Client: The target is a DarT ssDNA thymidine ADP-ribosyltransferase family protein from Aeromonas.

Its sequence: MLQTIVARRDITNIYHFTKISNLQSILKNGILPRNFLEYNEINFSFNDQVRADNRVDCSSFSISHPNYKMFYPCRLNDPSSDWAVLSFNPSIIWEKNALFYPTNAASNTERFRPENEHQGVVALEAMFAEREGLPTRIIRELKNNEPSDVQAEVMIEGSIEPKYITNVFIDELTKIKNLDNIRIIAQQNPNFRFYHFGPLFYPRHDYKHLR

The starting minibinder: KKKLSAKGIAKKMKALHDAHMDLMASKEPGTIQKNLQKVQDKLADLSTYELSKKNEAKLQRIQDFADRQ

Folding the sequences together gives this model.
Amino acid sequence: MLQTIVARRDITNIYHFTKISNLQSILKNGILPRNFLEYNEINFSFNDQVRADNRVDCSSFSISHPNYKMFYPCRLNDPSSDWAVLSFNPSIIWEKNALFYPTNAASNTERFRPENEHQGVVALEAMFAEREGLPTRIIRELKNNEPSDVQAEVMIEGSIEPKYITNVFIDELTKIKNLDNIRIIAQQNPNFRFYHFGPLFYPRHDYKHLR
Amino acid sequence: KKKLSAKGIAKKMKALHDAHMDLMASKEPGTIQKNLQKVQDKLADLSTYELSKKNEAKLQRIQDFADRQ
């Protein structure tokens, strides 16, 4: 069962990064899939301009650390925008329609595979299997809850209600640039905690073994 | 300001981005200082060239990060 694996691996945090301009929408309405937002003409700034995997009914998440290989270019390609990282209760893995990808879902190796190959226990465990071309998990000192490829994705079909959101993380520069706006958002959303935690905005700790 | 081809600028921008990630990943004081200097040197070099508004904004974001280290 998915819940048993999540517990056994000590998966406690699932992350989604987004523009700060989206925070009020997300904290009020939850994570809504792109096709829903576009169909209802809801103003929202997507992380990608074009989804190569064409999964507009899904939202992308990372286990234990954001996908810095996608997050860094997103921030550079839109340098006028400021960003936040949202953490989610890991229960979304078994309470939602979750798809598990051992690397980026848009990659040539994954984007054409049948959906059922990304469902269930086998697909979840595959995110933590050793991968050709990467140093071993032991050499990289990866924790049991850290996917082998930092680009591994959990795709959730449909909406994710606000109750699954646990924390909002911003880096120091983002807080300084947005102090009044962050205070207003926090006041309007007292059920959510706002933190500064730079490591979620940095490469994962095994970067030195890959660079 | 000096001019360089778009391909030449892209190569220098990539080197800056790699140095920036190396700095963010640095844990030890000596490594932090070494990688900070690399980032500052690449920022200074790129500042001598004509850059697009988008690239200027990228440099400023990285400069702001470096200034707080």

Consultant: None of these binders has been made or assayed, so every structure and binding effect is a prediction.

Client: What does the swap F65→I do, in the binder's third helix?

Consultant: The mutant is predicted to bind more weakly, so the starting design remains the current lead. F65 rests against the target's Y202, whereas isoleucine meets the target's L173 instead. A smaller, branched side chain probably cannot replace the contact between two aromatic rings.

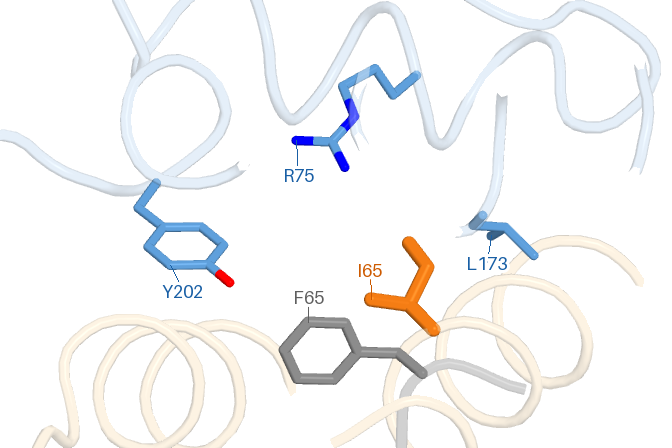
F65→I near target R75, L173 and Y202, with the old side chain in gray, the new one in orange and target residues in blue. These views use one predicted model apiece and draw its polar contacts as dashes; only those that persist from model to model count as bonds in the text.

Client: And D22→A, in the first helix?

Consultant: That is a large predicted loss. The binder's D22 forms a hydrogen bond with target Y207 and a salt bridge with target R211. Alanine can make neither, and the mutant has no reliably modelled binding position, which suggests that the acidic group anchors this helix.

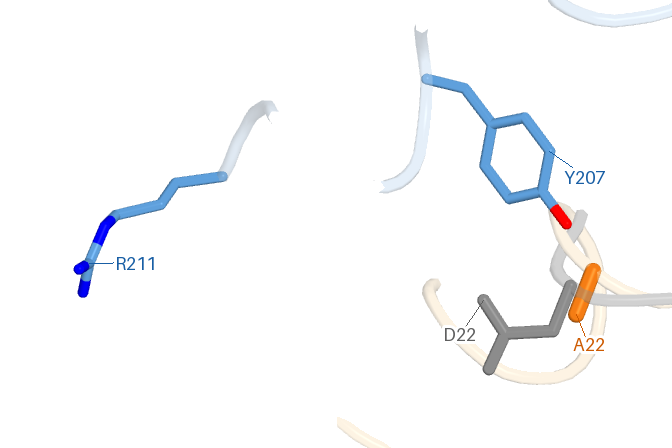
D22→A, shown with target Y207 and R211.

Client: How does R61→L fare, in the third helix?

Consultant: It is expected to be a much weaker binder. R61 hydrogen-bonds to the backbone of P79 and S81 in a target loop and pairs with the negative charge of that loop's D82. Where the leucine mutant sits is uncertain, but losing these polar links plausibly outweighs any relief of repulsion from the target's nearby K177.

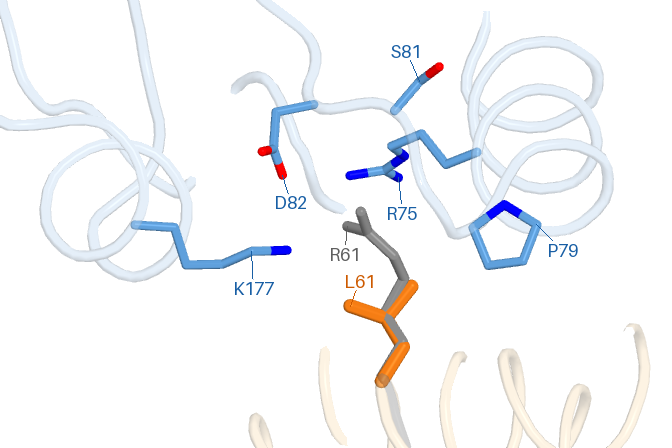
R61→L laid onto the earlier design's pose, with target R75, P79, S81, D82 and K177.

Client: What about M24→R, in the first helix?

Consultant: It scores far below the current lead. M24 nestles against the target's Y72, Y202 and P203, ring-shaped side chains that suit a flexible, nonpolar partner. Arginine would bring a charge into that patch, a likely cost, though no dependable complex emerges to show it.

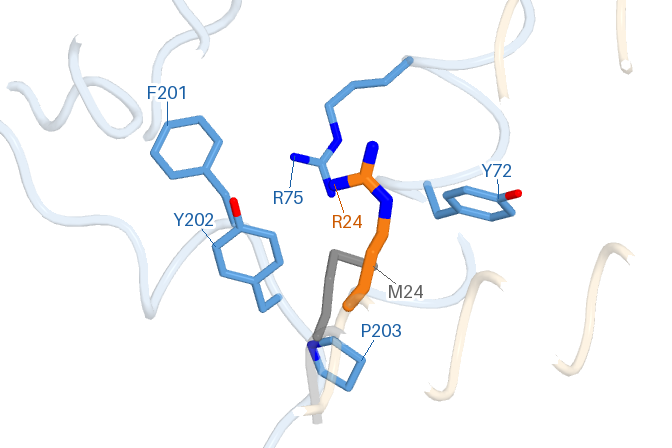
M24→R among target Y72, R75, F201, Y202 and P203.

Client: Does D64→F, in the third helix, make a difference?

Consultant: The predicted effect is about neutral, and D64 stays. The aspartate only grazes target L173, while phenylalanine lies against both L173 and K177 of the target. Extra contact here does not translate into tighter predicted binding.

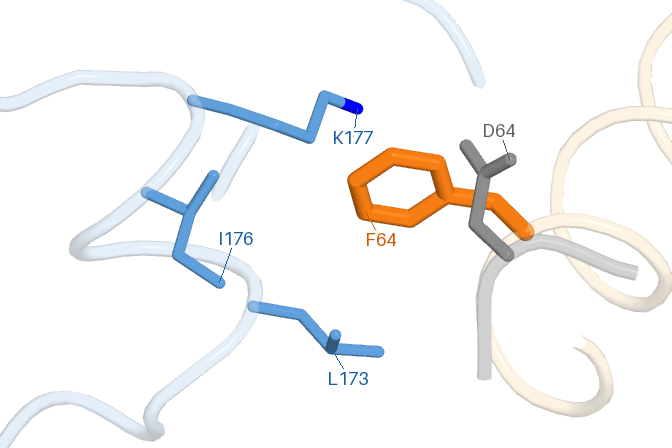
D64→F beside target L173, I176 and K177.

Client: What happens with K58→R, on the same helix?

Consultant: This mutant is predicted to bind more tightly and becomes the current lead. Lysine simply leans on target L76. Arginine keeps that contact, hydrogen-bonds to the L76 backbone and reaches target P79. The binder's K54 also gains contact with P79 and a hydrogen bond to the backbone of target N77. Arginine's longer reach and broad, flat tip may help seat the helix here.

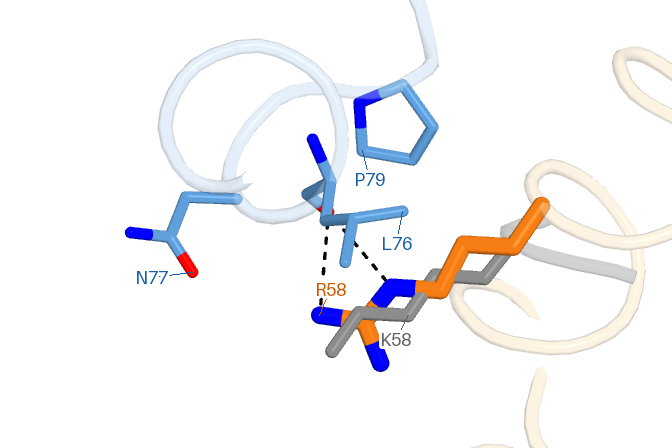
K58→R with target L76, N77 and P79.

Client: And H20→L, in the first helix?

Consultant: The predicted effect is strongly negative. H20 both touches target Y72 and hydrogen-bonds to it, and with leucine the binder cannot be placed with confidence. Nonpolar bulk alone seems a poor substitute for a ring that also offers a polar partner to the tyrosine.

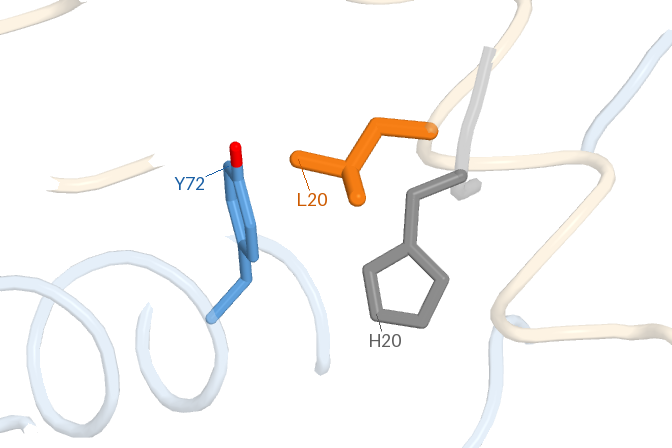
H20→L next to target Y72.

Client: How about H17→F, one helical turn earlier?

Consultant: It is expected to be a stronger binder, so F17 joins R58 in the current lead. H17 contacts the target's Y72 and L76, with a hydrogen bond to Y72. Phenylalanine gives up the bond but keeps both neighbors. A larger, more hydrophobic ring probably suits this tyrosine and leucine surface better.

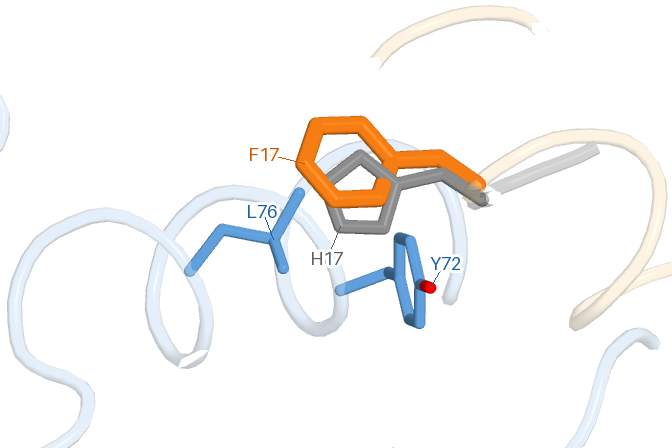
H17→F alongside target Y72 and L76.

Client: What comes of A57→L, in the third helix?

Consultant: A predicted gain, and L57 is carried forward too. Alanine and leucine both sit against target P79, so there is no new partner to explain it. The longer side chain may simply cover more of the nonpolar proline ring.

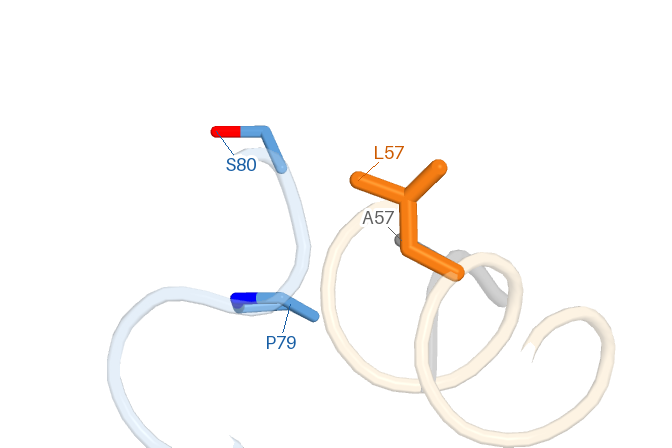
A57→L near target P79 and S80.

Client: Next door, what does R58→S do?

Consultant: It scores below the current lead. Serine loses the hydrogen bond to the backbone of target L76 and only brushes L76 and P79. The binder's R61 gains contact with P79, but that apparently does not make up for so short a side chain at 58.

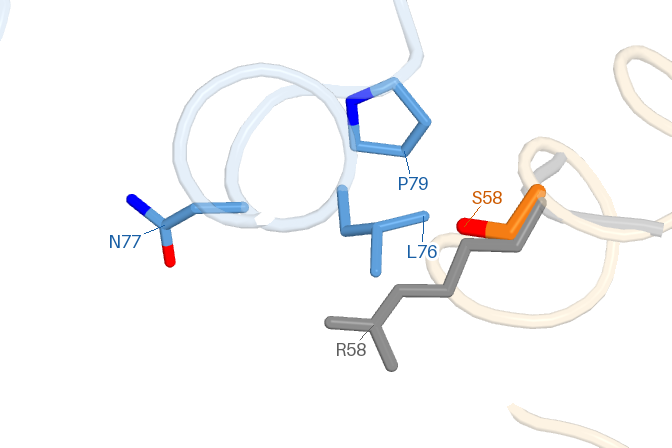
R58→S, shown with target L76, N77 and P79.

Client: And R58→L?

Consultant: Predicted binding is essentially unchanged, and R58 stays. Leucine cannot form the hydrogen bond either, yet it remains snug against target L76 and P79, while the binder's R61 again touches P79. Set beside serine, this suggests that filling the space matters more than the bond.

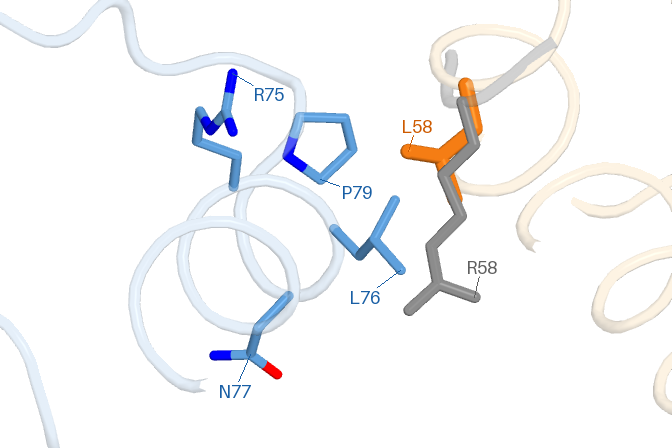
R58→L beside target R75, L76, N77 and P79.

Client: What about R58→K, restoring the starting residue?

Consultant: That mutant is predicted to bind far more weakly than the current lead. Lysine keeps contact with target L76 and P79 but lacks the backbone hydrogen bond, and the binder's R61 picks up P79. Leucine shows the same pattern without the penalty, so the contacts do not explain this drop.

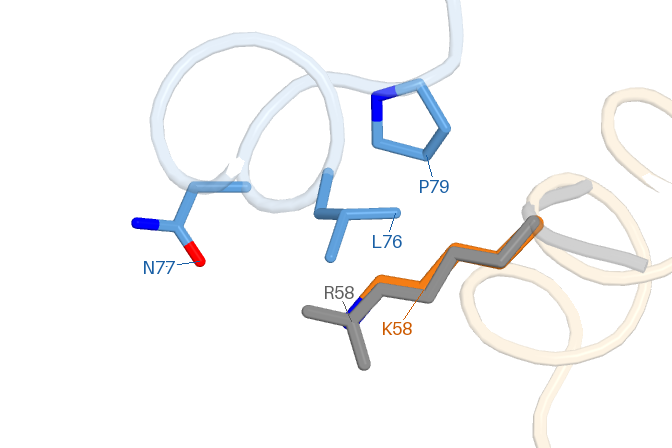
R58→K near target L76, N77 and P79.

Client: Back in the first helix, how does M21→H do?

Consultant: The predicted effect is negative. Histidine keeps methionine's target neighbors, Y72, P203 and Y207, and adds Y68. Elsewhere, the binder's D18 gains a salt bridge and a backbone hydrogen bond with target R211. However, binder K54 lets go of target N77 and P79, and binder R58 moves its hydrogen bond from the L76 backbone to N77. The cost may lie in that wider rearrangement, though no single contact accounts for it.

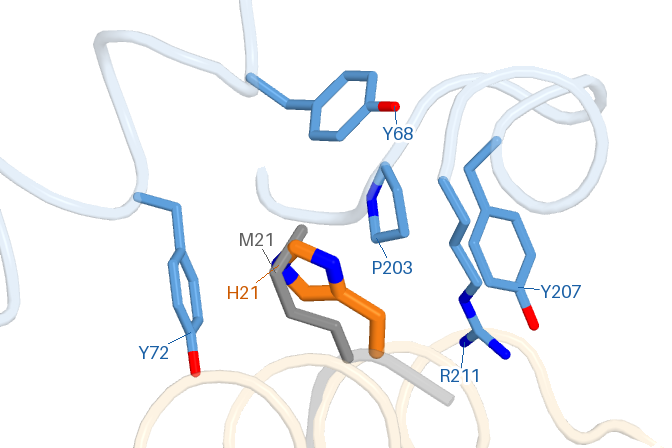
M21→H among target Y68, Y72, P203, Y207 and R211.

Client: What is the result for I62→F, in the third helix?

Consultant: A large predicted loss. I62 makes only glancing contact with target Y72, and the mutant has no trustworthy modelled fit. A rigid, larger ring might crowd the interface or disturb the binder's own helices, but the contacts cannot say.

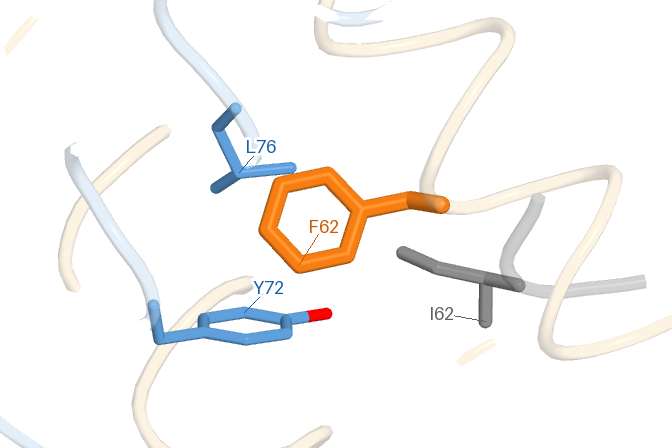
I62→F with target Y72 and L76.

Client: And M24→Y, in the first helix?

Consultant: It is expected to be a far weaker binder. Tyrosine keeps target Y202 but leaves Y72 and P203, instead meeting target P199 and hydrogen-bonding to the backbone of G198. The binder's M21 also gains contact with Y202. Together with the arginine result, this suggests a site that fits slender, nonpolar methionine better than bulkier side chains with polar ends.

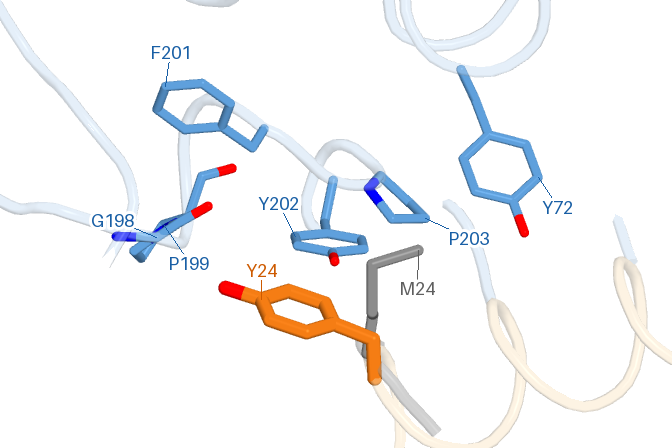
M24→Y amid target Y72, G198, P199, F201, Y202 and P203.

Client: How does R61→K compare, in the third helix?

Consultant: It scores about level with the current lead, which keeps R61. On the target loop, lysine preserves the hydrogen bonds to the P79 and S81 backbone and the salt bridge with D82. It also touches P79 and comes near the like charge of target K175. Given the leucine result, a positively charged hydrogen-bond donor appears to be what counts.

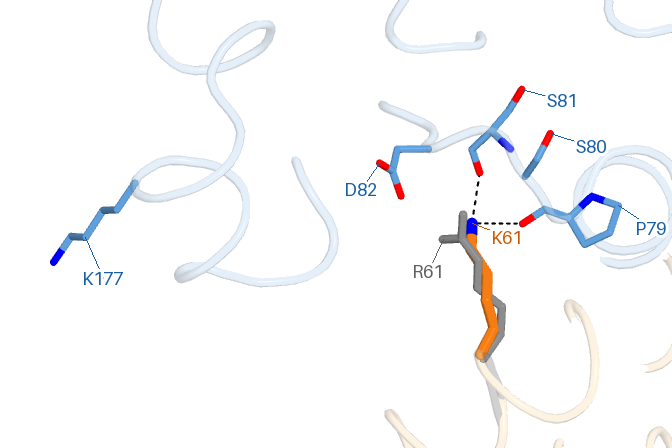
R61→K beside target P79, S80, S81, D82 and K177.

Client: What does K54→I do, earlier in that helix?

Consultant: There is little predicted change, so the swap is not kept. Isoleucine loses lysine's hydrogen bond to the backbone of target N77 but still rests on target P79. That bond seems dispensable when a nonpolar side chain maintains the proline contact.

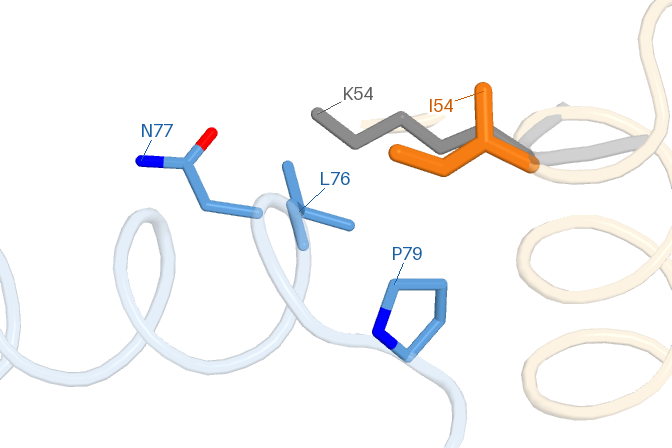
K54→I with target L76, N77 and P79.

Client: And M21→E, in the first helix?

Consultant: It is predicted to bind about as tightly as the current lead, and M21 stays. Glutamate holds on to target Y72 and Y207 while losing P203. Its flexible stem may stand in for methionine more easily than histidine's rigid ring does, despite the charge.

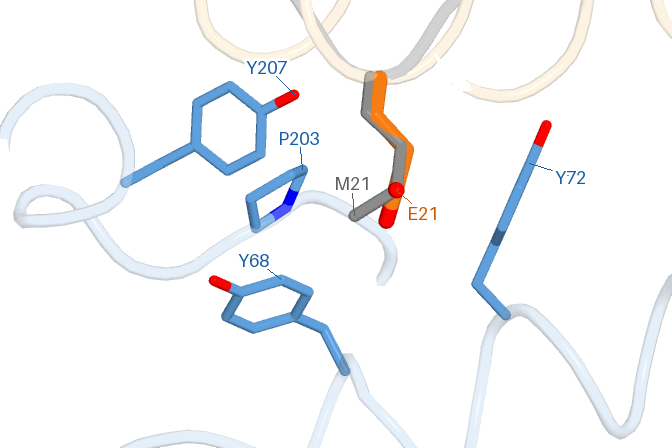
M21→E near target Y68, Y72, P203 and Y207.

Client: Which design ranks best overall?

Consultant: The one carrying K58→R, H17→F and A57→L. It is predicted to bind far more tightly than the start, and its interface is modelled with confidence.

Its sequence: KKKLSAKGIAKKMKALFDAHMDLMASKEPGTIQKNLQKVQDKLADLSTYELSKKNELRLQRIQDFADRQ

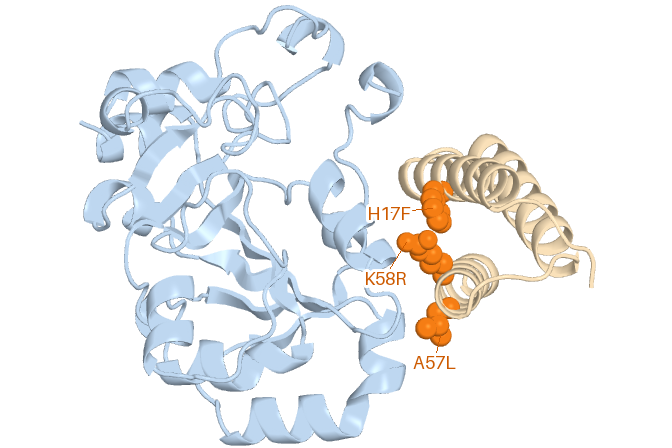
The whole final complex, with the target in pale blue, the binder in pale orange and the side chains that differ from the start as orange spheres.

Client: So what does this target want from a binder?

Consultant: On the binder's first helix, the predictions favor a hydrophobic ring at 17 against target Y72 and L76, a hydrogen-bonding histidine at 20 for Y72, and methionine at 24 among target Y72, Y202 and P203. They also favor aspartate at 22, facing target Y207 and R211, and a flexible side chain at 21, either methionine or glutamate.

On the third helix, they favor leucine at 57 and arginine or leucine at 58, together covering target L76 and P79. Position 61 does best with arginine or lysine reaching the target's loop backbone and D82, and 65 with an aromatic ring against target Y202. Positions 54 and 64 look more forgiving, on the evidence of one swap each.

The predictions argue against stripping the polar groups from binder positions 20, 22 or 61, and against histidine at 21, arginine or tyrosine at 24, serine or lysine at 58, phenylalanine at 62 and isoleucine at 65.